Researcher: The target is the flagellar basal body rod protein N-terminal domain-containing protein from Alphaproteobacteria.
Target sequence: MLDNLNILNLASAMARHAAARHQVISENIANADTSNYRAKDLEPFSEAYTRMAKQFNQTGDRSPFSGSEPPWRVNLIETPGMESPNGNNVSLEDQMMRSIETQGDHETATLIYKKSIDILRLAVRGRA
Starting binder: MSEEEKELYEKIKELAEILVKAMKKFNLPPEINEEELLDMIKRTSSIEQAIEILAGINELFANAENFEEAMEVFKSKLQGFEEKEE

The predicted pose of the binder on its target:
């Protein structure tokens, strides 16, 4: 039995993680001149997925592939040696690099989702 | 192979390759052997084998804590589709 619904839920979760991460990056950039502001980033998607998969196996609550918005953990970013005198540690160059990475992750998730839908459409057409 | 079957076959292989690369990029599941999985995808020669590859990848996600066991089952299913050596 082919169960490609898990792949669709995974791709959706990956896209939502990337979108949430981009929001955090945008907040960092908006606060690049804010005194004592400390840059943040989301935990890696793999860690959130692994945590939720373990929780699901132990409790039987929700699949990590659920369409609901999972709780993303946010971590402070370490920027050794390059803090501003006002206590701000946002590096615009670093945040732009993270933004580019996040955009690529979102595109990958979208591609997986689209290709999965294309396969489902072809499979339905072939089942007369 | 019909024209529709050829299109479906190519789409399945394309998706499987994209998924394997994404699995490695996101370290999901941990300790994935990307090279081995891509080689298995390249060796497929039938739509049935391609469907089994995609189903096997989906099972790897579902059995993240038992990846090695899931991979052994995956390889076993593909033994019946042994490639023609040229």
């Amino acid at each position: 039995m082919l169960d490609n619904l898990n792949i669709l839920n995974l791709a959706s979760a990956m896209a939502r993680h990337a979108a949430a991460r981009h929001q955090v990056i945008s907040e960092n950039i908006a606060n690049a001149d804010t005194s004592n502001y400390r840059a943040k980033d989301l935990e890696p998607f793999s860690e959130a997925y692994t945590r939720m998969a373990k929780q699901f196996n132990q409790t039987g609550d929700r699949s990590p592939f659920s369409g609901s918005e999972p709780p993303w953990r946010v971590n402070l970013i370490e920027t050794p040696g390059m803090e501003s005198p006002n206590g701000n540690n946002v590096s615009l160059e670093d945040q732009m690099m993270r933004s580019i990475e996040t955009q690529g992750d979102h595109e990958t998730a979208t591609l997986i989702y689209k290709k999965s839908i294309d396969i489902l459409r072809l499979a339905v057409r072939g089942r007369a | 192979m019909s024209e529709e079957e050829k299109e479906l076959y190519e789409k399945i292989k394309e998706l499987a390759e994209i998924l394997v690369k994404a699995m490695k990029k996101f370290n999901l599941p941990p300790e994935i052997n990307e090279e081995e999985l891509l080689d298995m995808i390249k060796r497929t020669s039938s739509i049935e084998q391609a469907i089994e590859i995609l189903a096997g990848i989906n099972e790897l996600f579902a059995n993240a804590e038992n990846f090695e066991e899931a991979m052994e089952v995956f390889k076993s299913k593909l033994q019946g589709f042994e490639e023609k050596e040229e």
Every structure and every verdict discussed here, up, down or level, is a computed estimate and not a measurement.

Researcher: Take Leu8→Phe first, on the binder's helix 1. Is this mutant likely to gain or lose affinity for the target?

Modeller: It is predicted to lose affinity, and by a large margin, so Leu8 stays. In the starting design Leu8 rests against the target's Ile119 and Leu122. With Phe8 the model finds no placement it can trust, so there are no new contacts to read. Both side chains are hydrophobic, so polarity doesn't explain the drop, and the contacts offer no other reason.

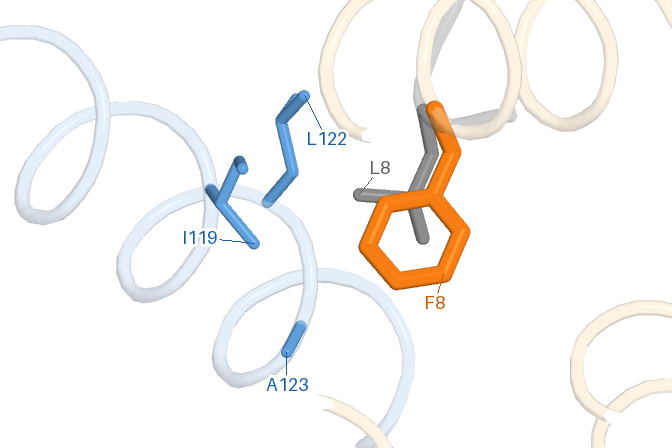
Close-up of Leu8→Phe, with the old side chain in gray, the new one in orange and target residues Ile119, Leu122 and Ala123 in blue. These views use one predicted model apiece and draw its polar contacts as dashes; the discussion ignores those that don't recur across predictions.

Researcher: Asn27 sits in the loop just after helix 1. Is Asn27→Ile predicted to improve on the best design so far?

Modeller: Yes, a predicted improvement, and Ile27 is carried forward. Its own contact hardly changes: Asn27 only grazes the target's Ser46, and so does Ile27. The differences are next door. The binder's Phe26 now reaches the target's Leu10 and Ile112 but leaves Asp105, and Lys25 lies along Met14. Leu28 gives up Phe45 and Tyr49. Perhaps the gain comes from Phe26 meeting more hydrophobic neighbours.

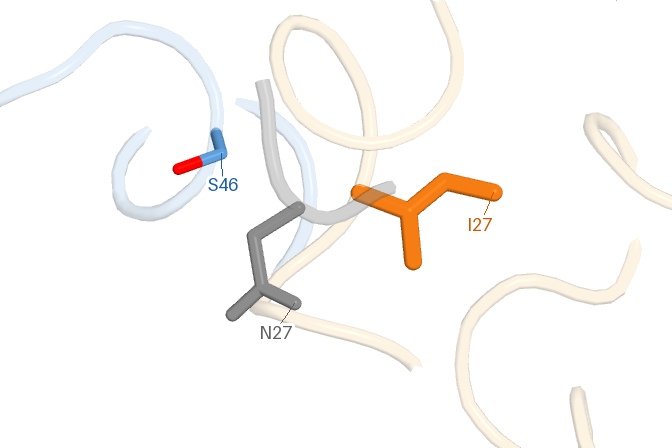
Close-up of Asn27→Ile beside target residue Ser46.

Researcher: Ile18 is in helix 1. Is Ile18→Tyr likely to be harmful to binding?

Modeller: Yes, likely harmful, so the change is dropped. Ile18 touches the target's Leu111, Ile112 and Lys115, while Tyr18 keeps only Leu111. Phe26 also loses Leu10 and Ile112, returning to Asp105. Tyrosine is larger and more polar than isoleucine, which probably suits this mostly hydrophobic patch less well.

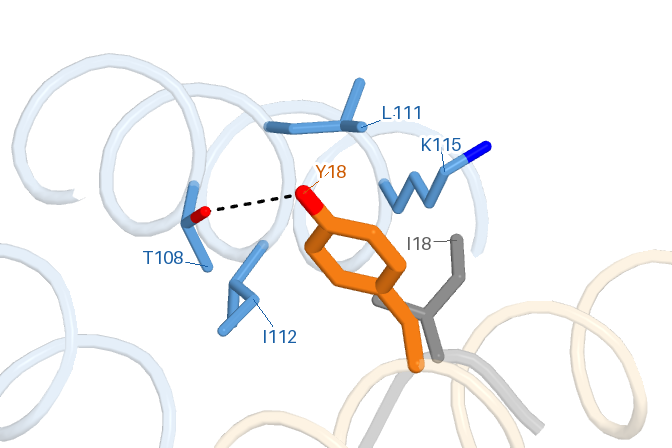
Close-up of Ile18→Tyr with target residues Thr108, Leu111, Ile112 and Lys115.

Researcher: Now Leu8→Phe on the best design so far, which carries Ile27. Good or bad for binding?

Modeller: Neither good nor bad, by prediction; the mutant comes out about level, and Leu8 is kept. Here Phe8 does get a readable placement. It holds on to the target's Leu122 and Ala123, gives up Ile119 and picks up Leu2. One hydrophobic side chain replaces another, which may be why little changes. The same swap fared far worse in the starting design, so its effect seems to depend on the rest of the binder.

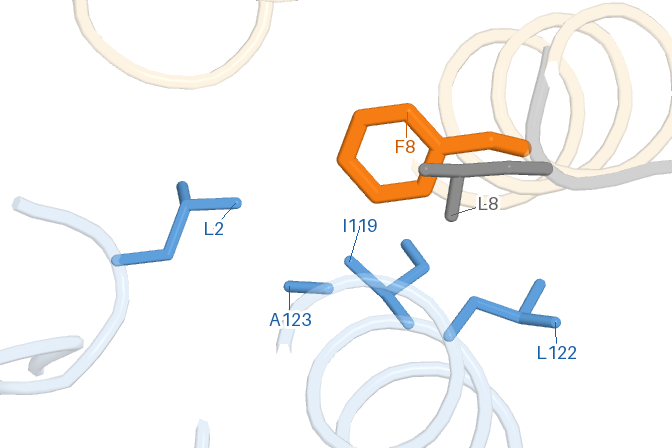
Close-up of Leu8→Phe with target residues Leu2, Ile119, Leu122 and Ala123.

Researcher: Ala22 is also in helix 1, facing the target. Is the Ala22→Val mutant a stronger or weaker binder than the best design so far?

Modeller: Weaker, according to the predictions, and Ala22 stays. The alanine comes only lightly against the target's Thr108 and Ile112. Val22 gains a contact with Met14, but Lys25 loses that same methionine, and Phe26 loses Leu10 and Ile112. The added bulk may be pushing those neighbours out of place.

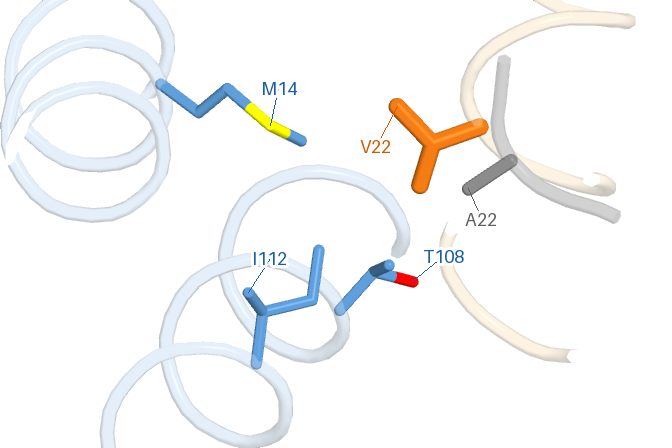
Close-up of Ala22→Val with target residues Met14, Thr108 and Ile112.

Researcher: Next, four changes together: Ile12→Leu/Leu15→Pro/Leu19→Lys in helix 1 and Ala62→Gln in helix 3. Is affinity likely to rise or fall?

Modeller: It is likely to fall, and a long way, so none of the four is kept. Before the changes, Ile12 meets the target's Ile119; Leu15 spans Ile112, Lys115, Ser116 and Ile119; Leu19 sits on Ile7 and Ile112; and Ala62 lightly meets Asn6 and Tyr49. The mutant's pose is too uncertain to show what replaces them. Proline tends to break helices and lysine brings charge to a hydrophobic spot, so either could contribute, but the group can't be untangled.

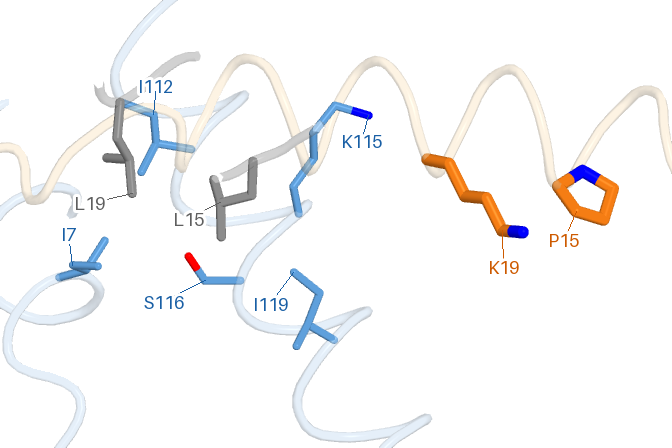
Close-up of Leu15→Pro and Leu19→Lys, laid onto the earlier design's pose, with target residues Ile7, Ile112, Lys115, Ser116 and Ile119.

Researcher: Ile12→Gln on its own, then. Is it predicted to be an improvement on the best design so far?

Modeller: No, a large step backward in the predictions, and Ile12 remains. That isoleucine lies against the target's Ile119, one hydrophobic side chain on another. Glutamine is polar and probably a poor partner there. No dependable pose emerges for the mutant, so its actual contacts are unknown.

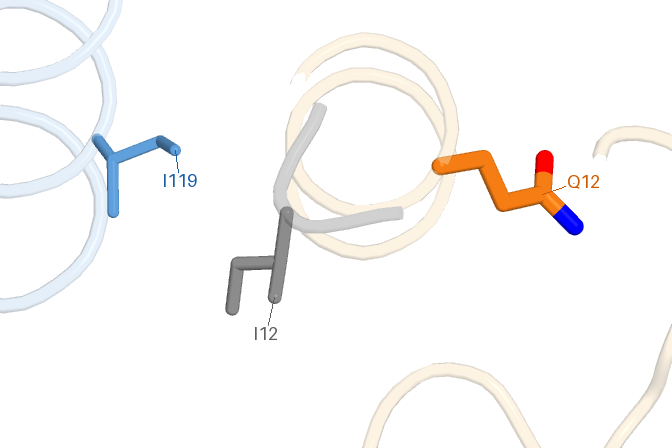
Close-up of Ile12→Gln, laid onto the earlier design's pose, with target residue Ile119.

Researcher: Another group: Glu14→Pro/Leu19→Tyr/Phe26→Ile in helix 1, plus Ala64→Leu in a loop. Is it likely to be harmful to binding?

Modeller: Yes, likely very harmful, and all four are set aside. Glu14 forms a salt bridge with the target's Lys115, Leu19 covers Ile7 and Ile112, Phe26 reaches Leu10, Met14, Phe45 and Ile112, and Ala64 touches Tyr49. The model can't settle on a position for the mutant. Proline can't form that salt bridge, a plausible part of the loss, but nothing here separates the four.

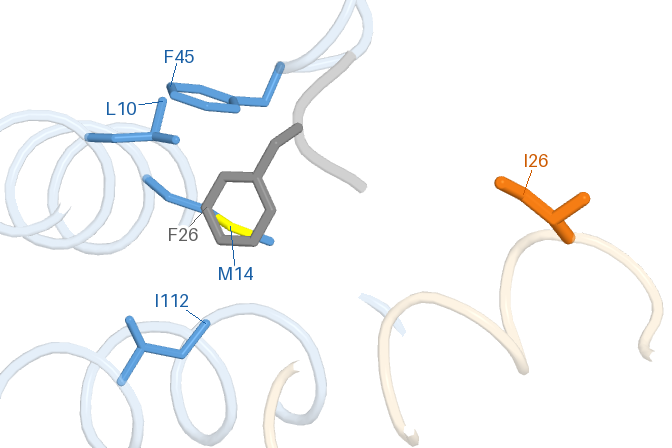
Close-up of Phe26→Ile, laid onto the earlier design's pose, with target residues Leu10, Met14, Phe45 and Ile112.

Researcher: Phe26→Tyr alone, at the end of helix 1: good or bad for binding?

Modeller: Bad, in the model's estimate, so Phe26 stays. Tyr26 keeps the target's Met14 and gains a hydrogen bond to Asp105, as well as one between its backbone and that of Ser46. In exchange it leaves Leu10, Phe45 and Ile112, and the binder's Lys25 and Leu28 lose contacts too. The new polar links apparently don't repay the lost hydrophobic contact.

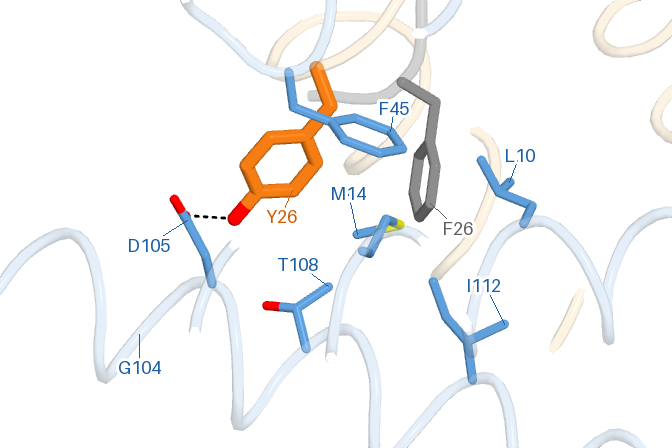
Close-up of Phe26→Tyr with target residues Leu10, Met14, Phe45, Gly104, Asp105, Thr108 and Ile112.

Researcher: Glu7→Leu/Lys11→Ile/Leu19→Asn in helix 1 with Ala55→Met in helix 3. Stronger or weaker than the best design so far?

Modeller: Much weaker, by prediction, and nothing is carried over. Glu7 and Lys11 both lie along the target's Leu122, Leu19 fills in against Ile7 and Ile112, and Ala55 just brushes Met1. The mutant's placement can't be relied on. Polar asparagine between two isoleucines is one suspect, though the other three changes could matter as much.

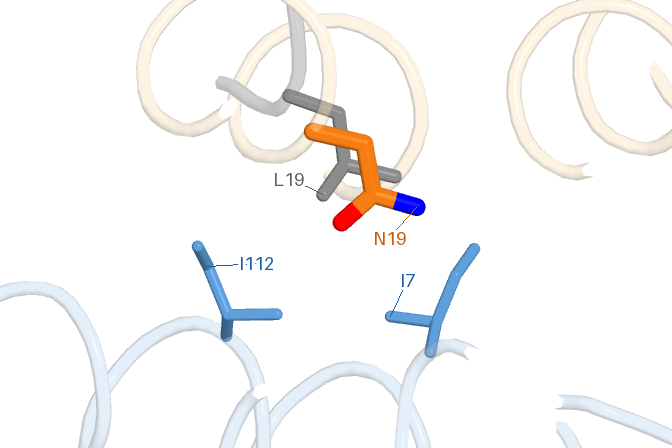
Close-up of Leu19→Asn, laid onto the earlier design's pose, with target residues Ile7 and Ile112.

Researcher: Lys25 is near the end of helix 1. Is the Lys25→Gly mutant likely to gain or lose affinity?

Modeller: It is likely to gain affinity, so Gly25 joins Ile27 in the best design so far. The contacts alone wouldn't suggest it. Lys25 has a salt bridge with the target's Asp105 and lies on Met14, and both go. Gly25 offers a backbone hydrogen bond to Ser46 instead, while Phe26 trades Leu10, Met14 and Ile112 for Ser46. Glycine's flexibility may help the chain settle here, but that is a guess.

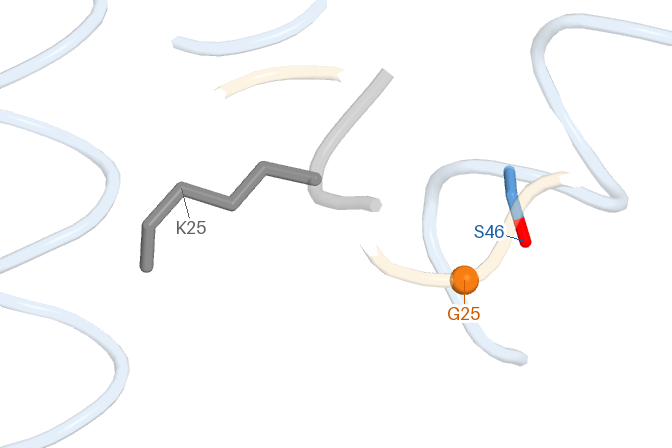
Close-up of Lys25→Gly, with the old binder laid onto the new pose, and target residue Ser46.

Researcher: With Gly25 in place, is Ile12→Gln predicted to be an improvement?

Modeller: No, again a large predicted step backward, and Ile12 is kept. As before, the isoleucine sits against the target's Ile119, and the glutamine mutant yields no pose worth reading. The same result in two versions of the binder strengthens the inference that a polar side chain doesn't suit this spot.

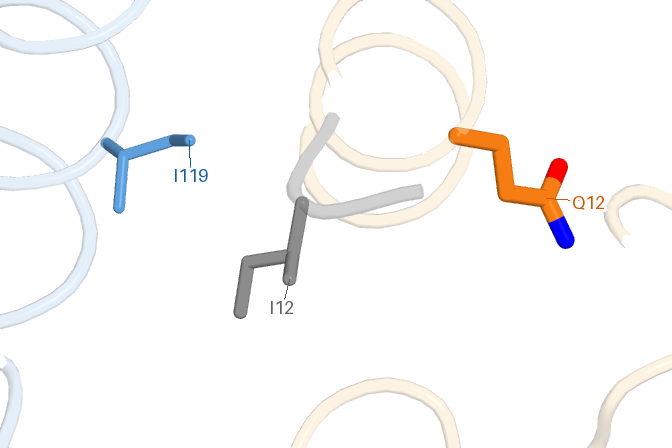
Close-up of Ile12→Gln, laid onto the earlier design's pose, with target residue Ile119.

Researcher: Asn58 is in helix 3. Is Asn58→His likely to be harmful to binding?

Modeller: Yes, likely very harmful, so Asn58 stays for now. Its side chain hydrogen-bonds to the backbone of the target's Asn6 and Ile7 and rests on both residues. The histidine mutant has no well-defined position. Histidine can hydrogen-bond too, so lost polarity isn't an obvious culprit; its larger size may fit badly in this arrangement.

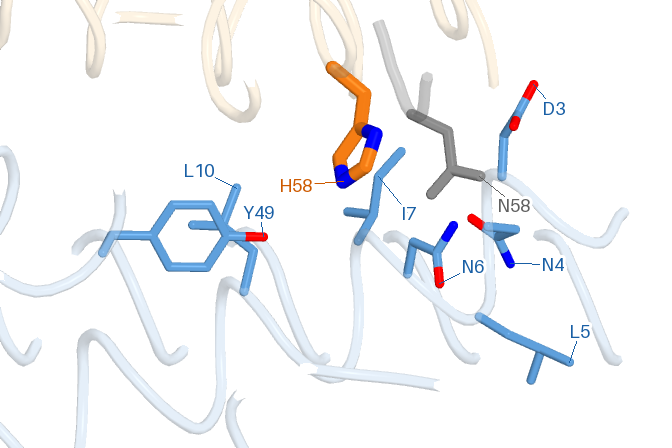
Close-up of Asn58→His with target residues Asp3, Asn4, Leu5, Asn6, Ile7, Leu10 and Tyr49.

Researcher: Now a group: Gly25→Arg/Leu28→Ile/Ile51→Gln/Asn58→His, covering helix 1, the loop after it and helix 3. Good or bad for binding?

Modeller: Good, by prediction, and all four are carried forward. The whole pose shifts. Arg25 forms salt bridges with the target's Glu101 and Asp105, despite having Arg21, of like charge, nearby. Leu28 had no lasting contact; Ile28 meets Pro44 and makes a backbone hydrogen bond to Ser46. Gln51 touches nothing consistently. His58 reaches Asn6, Ile7, Leu10 and Tyr49, with a hydrogen bond to Tyr49. Phe26 regains Met14 and Phe45. Opposite charges pairing at Arg25 may help, but the gain belongs to the set. Histidine alone did badly, so it seems to need some of its companions.

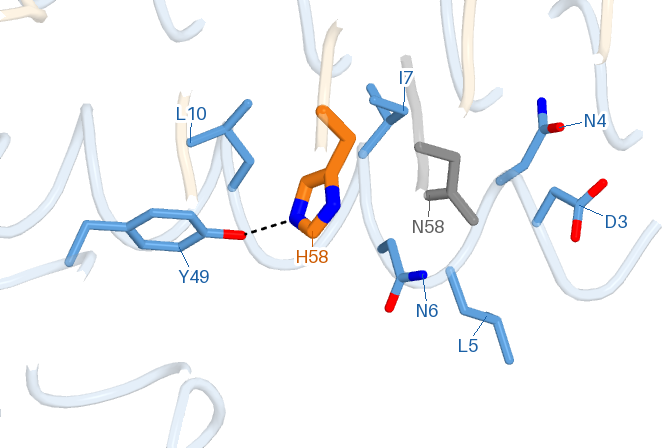
Close-up of Asn58→His with target residues Asp3, Asn4, Leu5, Asn6, Ile7, Leu10 and Tyr49.

Researcher: Leu54 is in helix 3. Is Leu54→Ser a stronger or weaker binder than the best design so far?

Modeller: Far weaker, the predictions say, so Leu54 stays. Leucine presses against the target's Ile7, whereas Ser54 scarcely reaches it. The binder's Leu15 moves onto Ile7 but lets go of Ser116. A small polar side chain probably can't replace the hydrophobic contact leucine provides.

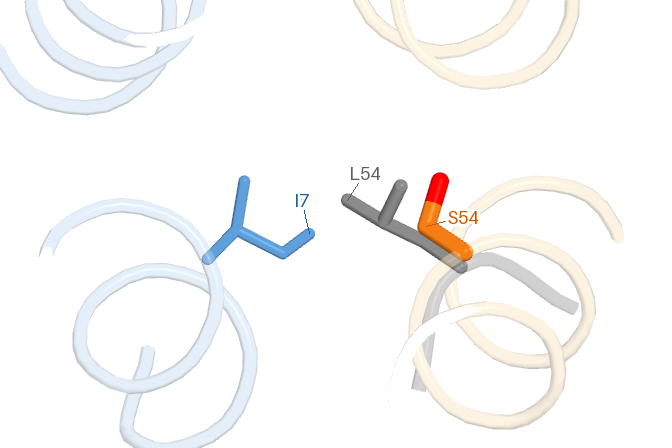
Close-up of Leu54→Ser with target residue Ile7.

Researcher: Back to helix 1 with Leu8→Ile. Is affinity likely to go up or down?

Modeller: Likely neither; predicted affinity about holds, and Leu8 is retained. Leu8 touches the target's Leu122 and Ala123, and Ile8 keeps Leu122 alone. The two side chains are similar in size and equally nonpolar, which fits the small effect.

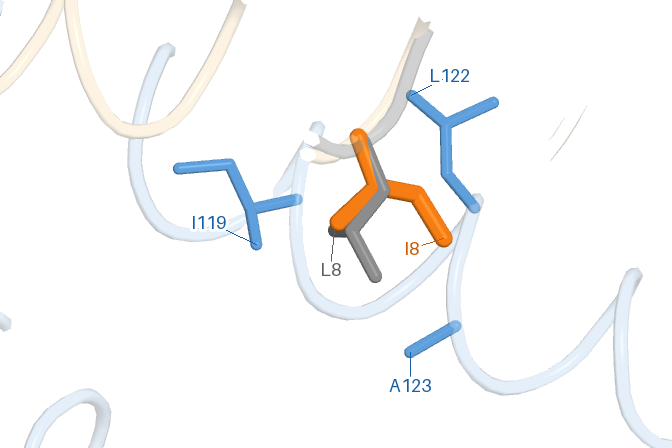
Close-up of Leu8→Ile with target residues Ile119, Leu122 and Ala123.

Researcher: Ile18→Leu/Ile27→Arg/Ala62→Pro/Glu65→Leu, spread over helix 1, helix 3 and two loops. Is this mutant predicted to be an improvement?

Modeller: No, a large step backward is expected, and the best design so far is unchanged. Ile18 covers the target's Leu111, Ile112 and Lys115, Ile27 skims Ser46, Ala62 sits lightly by Tyr49, Thr50 and Ala53, and Glu65 rests on Thr50. The mutant has no reliable pose. A proline within helix 3 could disturb the helix, but the blame can't be assigned.

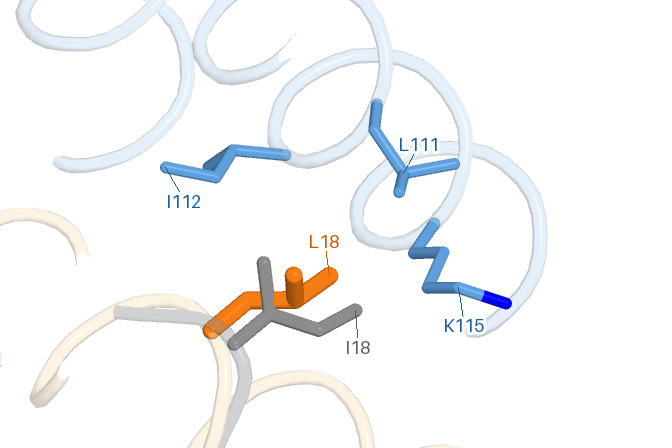
Close-up of Ile18→Leu with target residues Leu111, Ile112 and Lys115.

Researcher: And Ile12→Arg/Leu15→Met/Ile28→Leu/His58→Val, across helix 1, its following loop and helix 3. Is it likely to be harmful?

Modeller: Yes, likely very harmful, and none is adopted. Ile12 meets the target's Ile119, Leu15 covers Ile112, Ser116 and Ile119, Ile28 has Pro44 and Ser46, and His58 hydrogen-bonds to Tyr49. What the mutant does instead can't be read with any confidence. A charged arginine facing Ile119 is a likely problem, in line with the glutamine results, but valine also removes a hydrogen-bonding side chain.

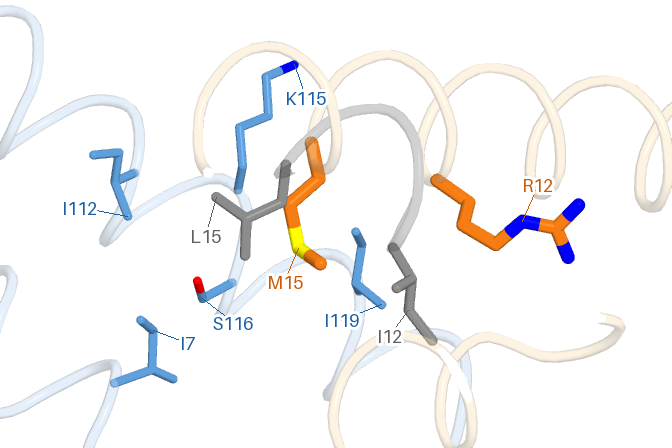
Close-up of Ile12→Arg and Leu15→Met with target residues Ile7, Ile112, Lys115, Ser116 and Ile119.

Researcher: Which design is best overall, then?

Modeller: The one with Arg25, Ile27, Ile28, Gln51 and His58, predicted to be far better than the starting binder, with a confidently modelled interface.
Final design: MSEEEKELYEKIKELAEILVKAMKRFIIPPEINEEELLDMIKRTSSIEQAQEILAGIHELFANAENFEEAMEVFKSKLQGFEEKEE

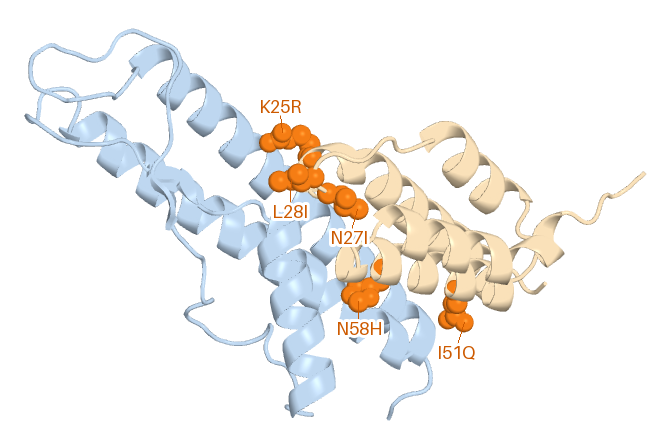
The whole final complex, with the target in pale blue, the binder in pale orange and the side chains that differ from the start as orange spheres.

Researcher: What does this target want from a binder?

Modeller: The predictions favor a hydrophobic face on helix 1, set against the target's Ile7, Ile112, Ile119 and Leu122. Position 12 should stay hydrophobic: isoleucine works, and glutamine fails in two backgrounds. Position 8 accepts leucine, isoleucine or phenylalanine in the improved designs, though phenylalanine does badly in the starting one. Position 18 favors isoleucine over tyrosine. Leu15 and Leu19 make similar contacts, but were changed only in groups, so their individual weight is unproven.

At the end of that helix, position 26 wants phenylalanine rather than tyrosine, and position 22 wants to stay small. Ile27 beats asparagine despite its slight contact. Position 25 is less clear: glycine outranks lysine, and arginine arrives within a successful group, where it pairs with the target's Glu101 and Asp105. Glu14 offers the matching acid for Lys115, though that pairing was never tested alone.

On helix 3, Leu54 should remain hydrophobic against Ile7. His58 suits the final arrangement beside Tyr49, but not the earlier one, so it is best treated as part of a set.

What to avoid, then, is a polar side chain at 12 or 54, tyrosine at 18 or 26, and extra bulk at 22. Proline inside the helices is a sensible thing to avoid as well, though here it appeared only in groups that failed.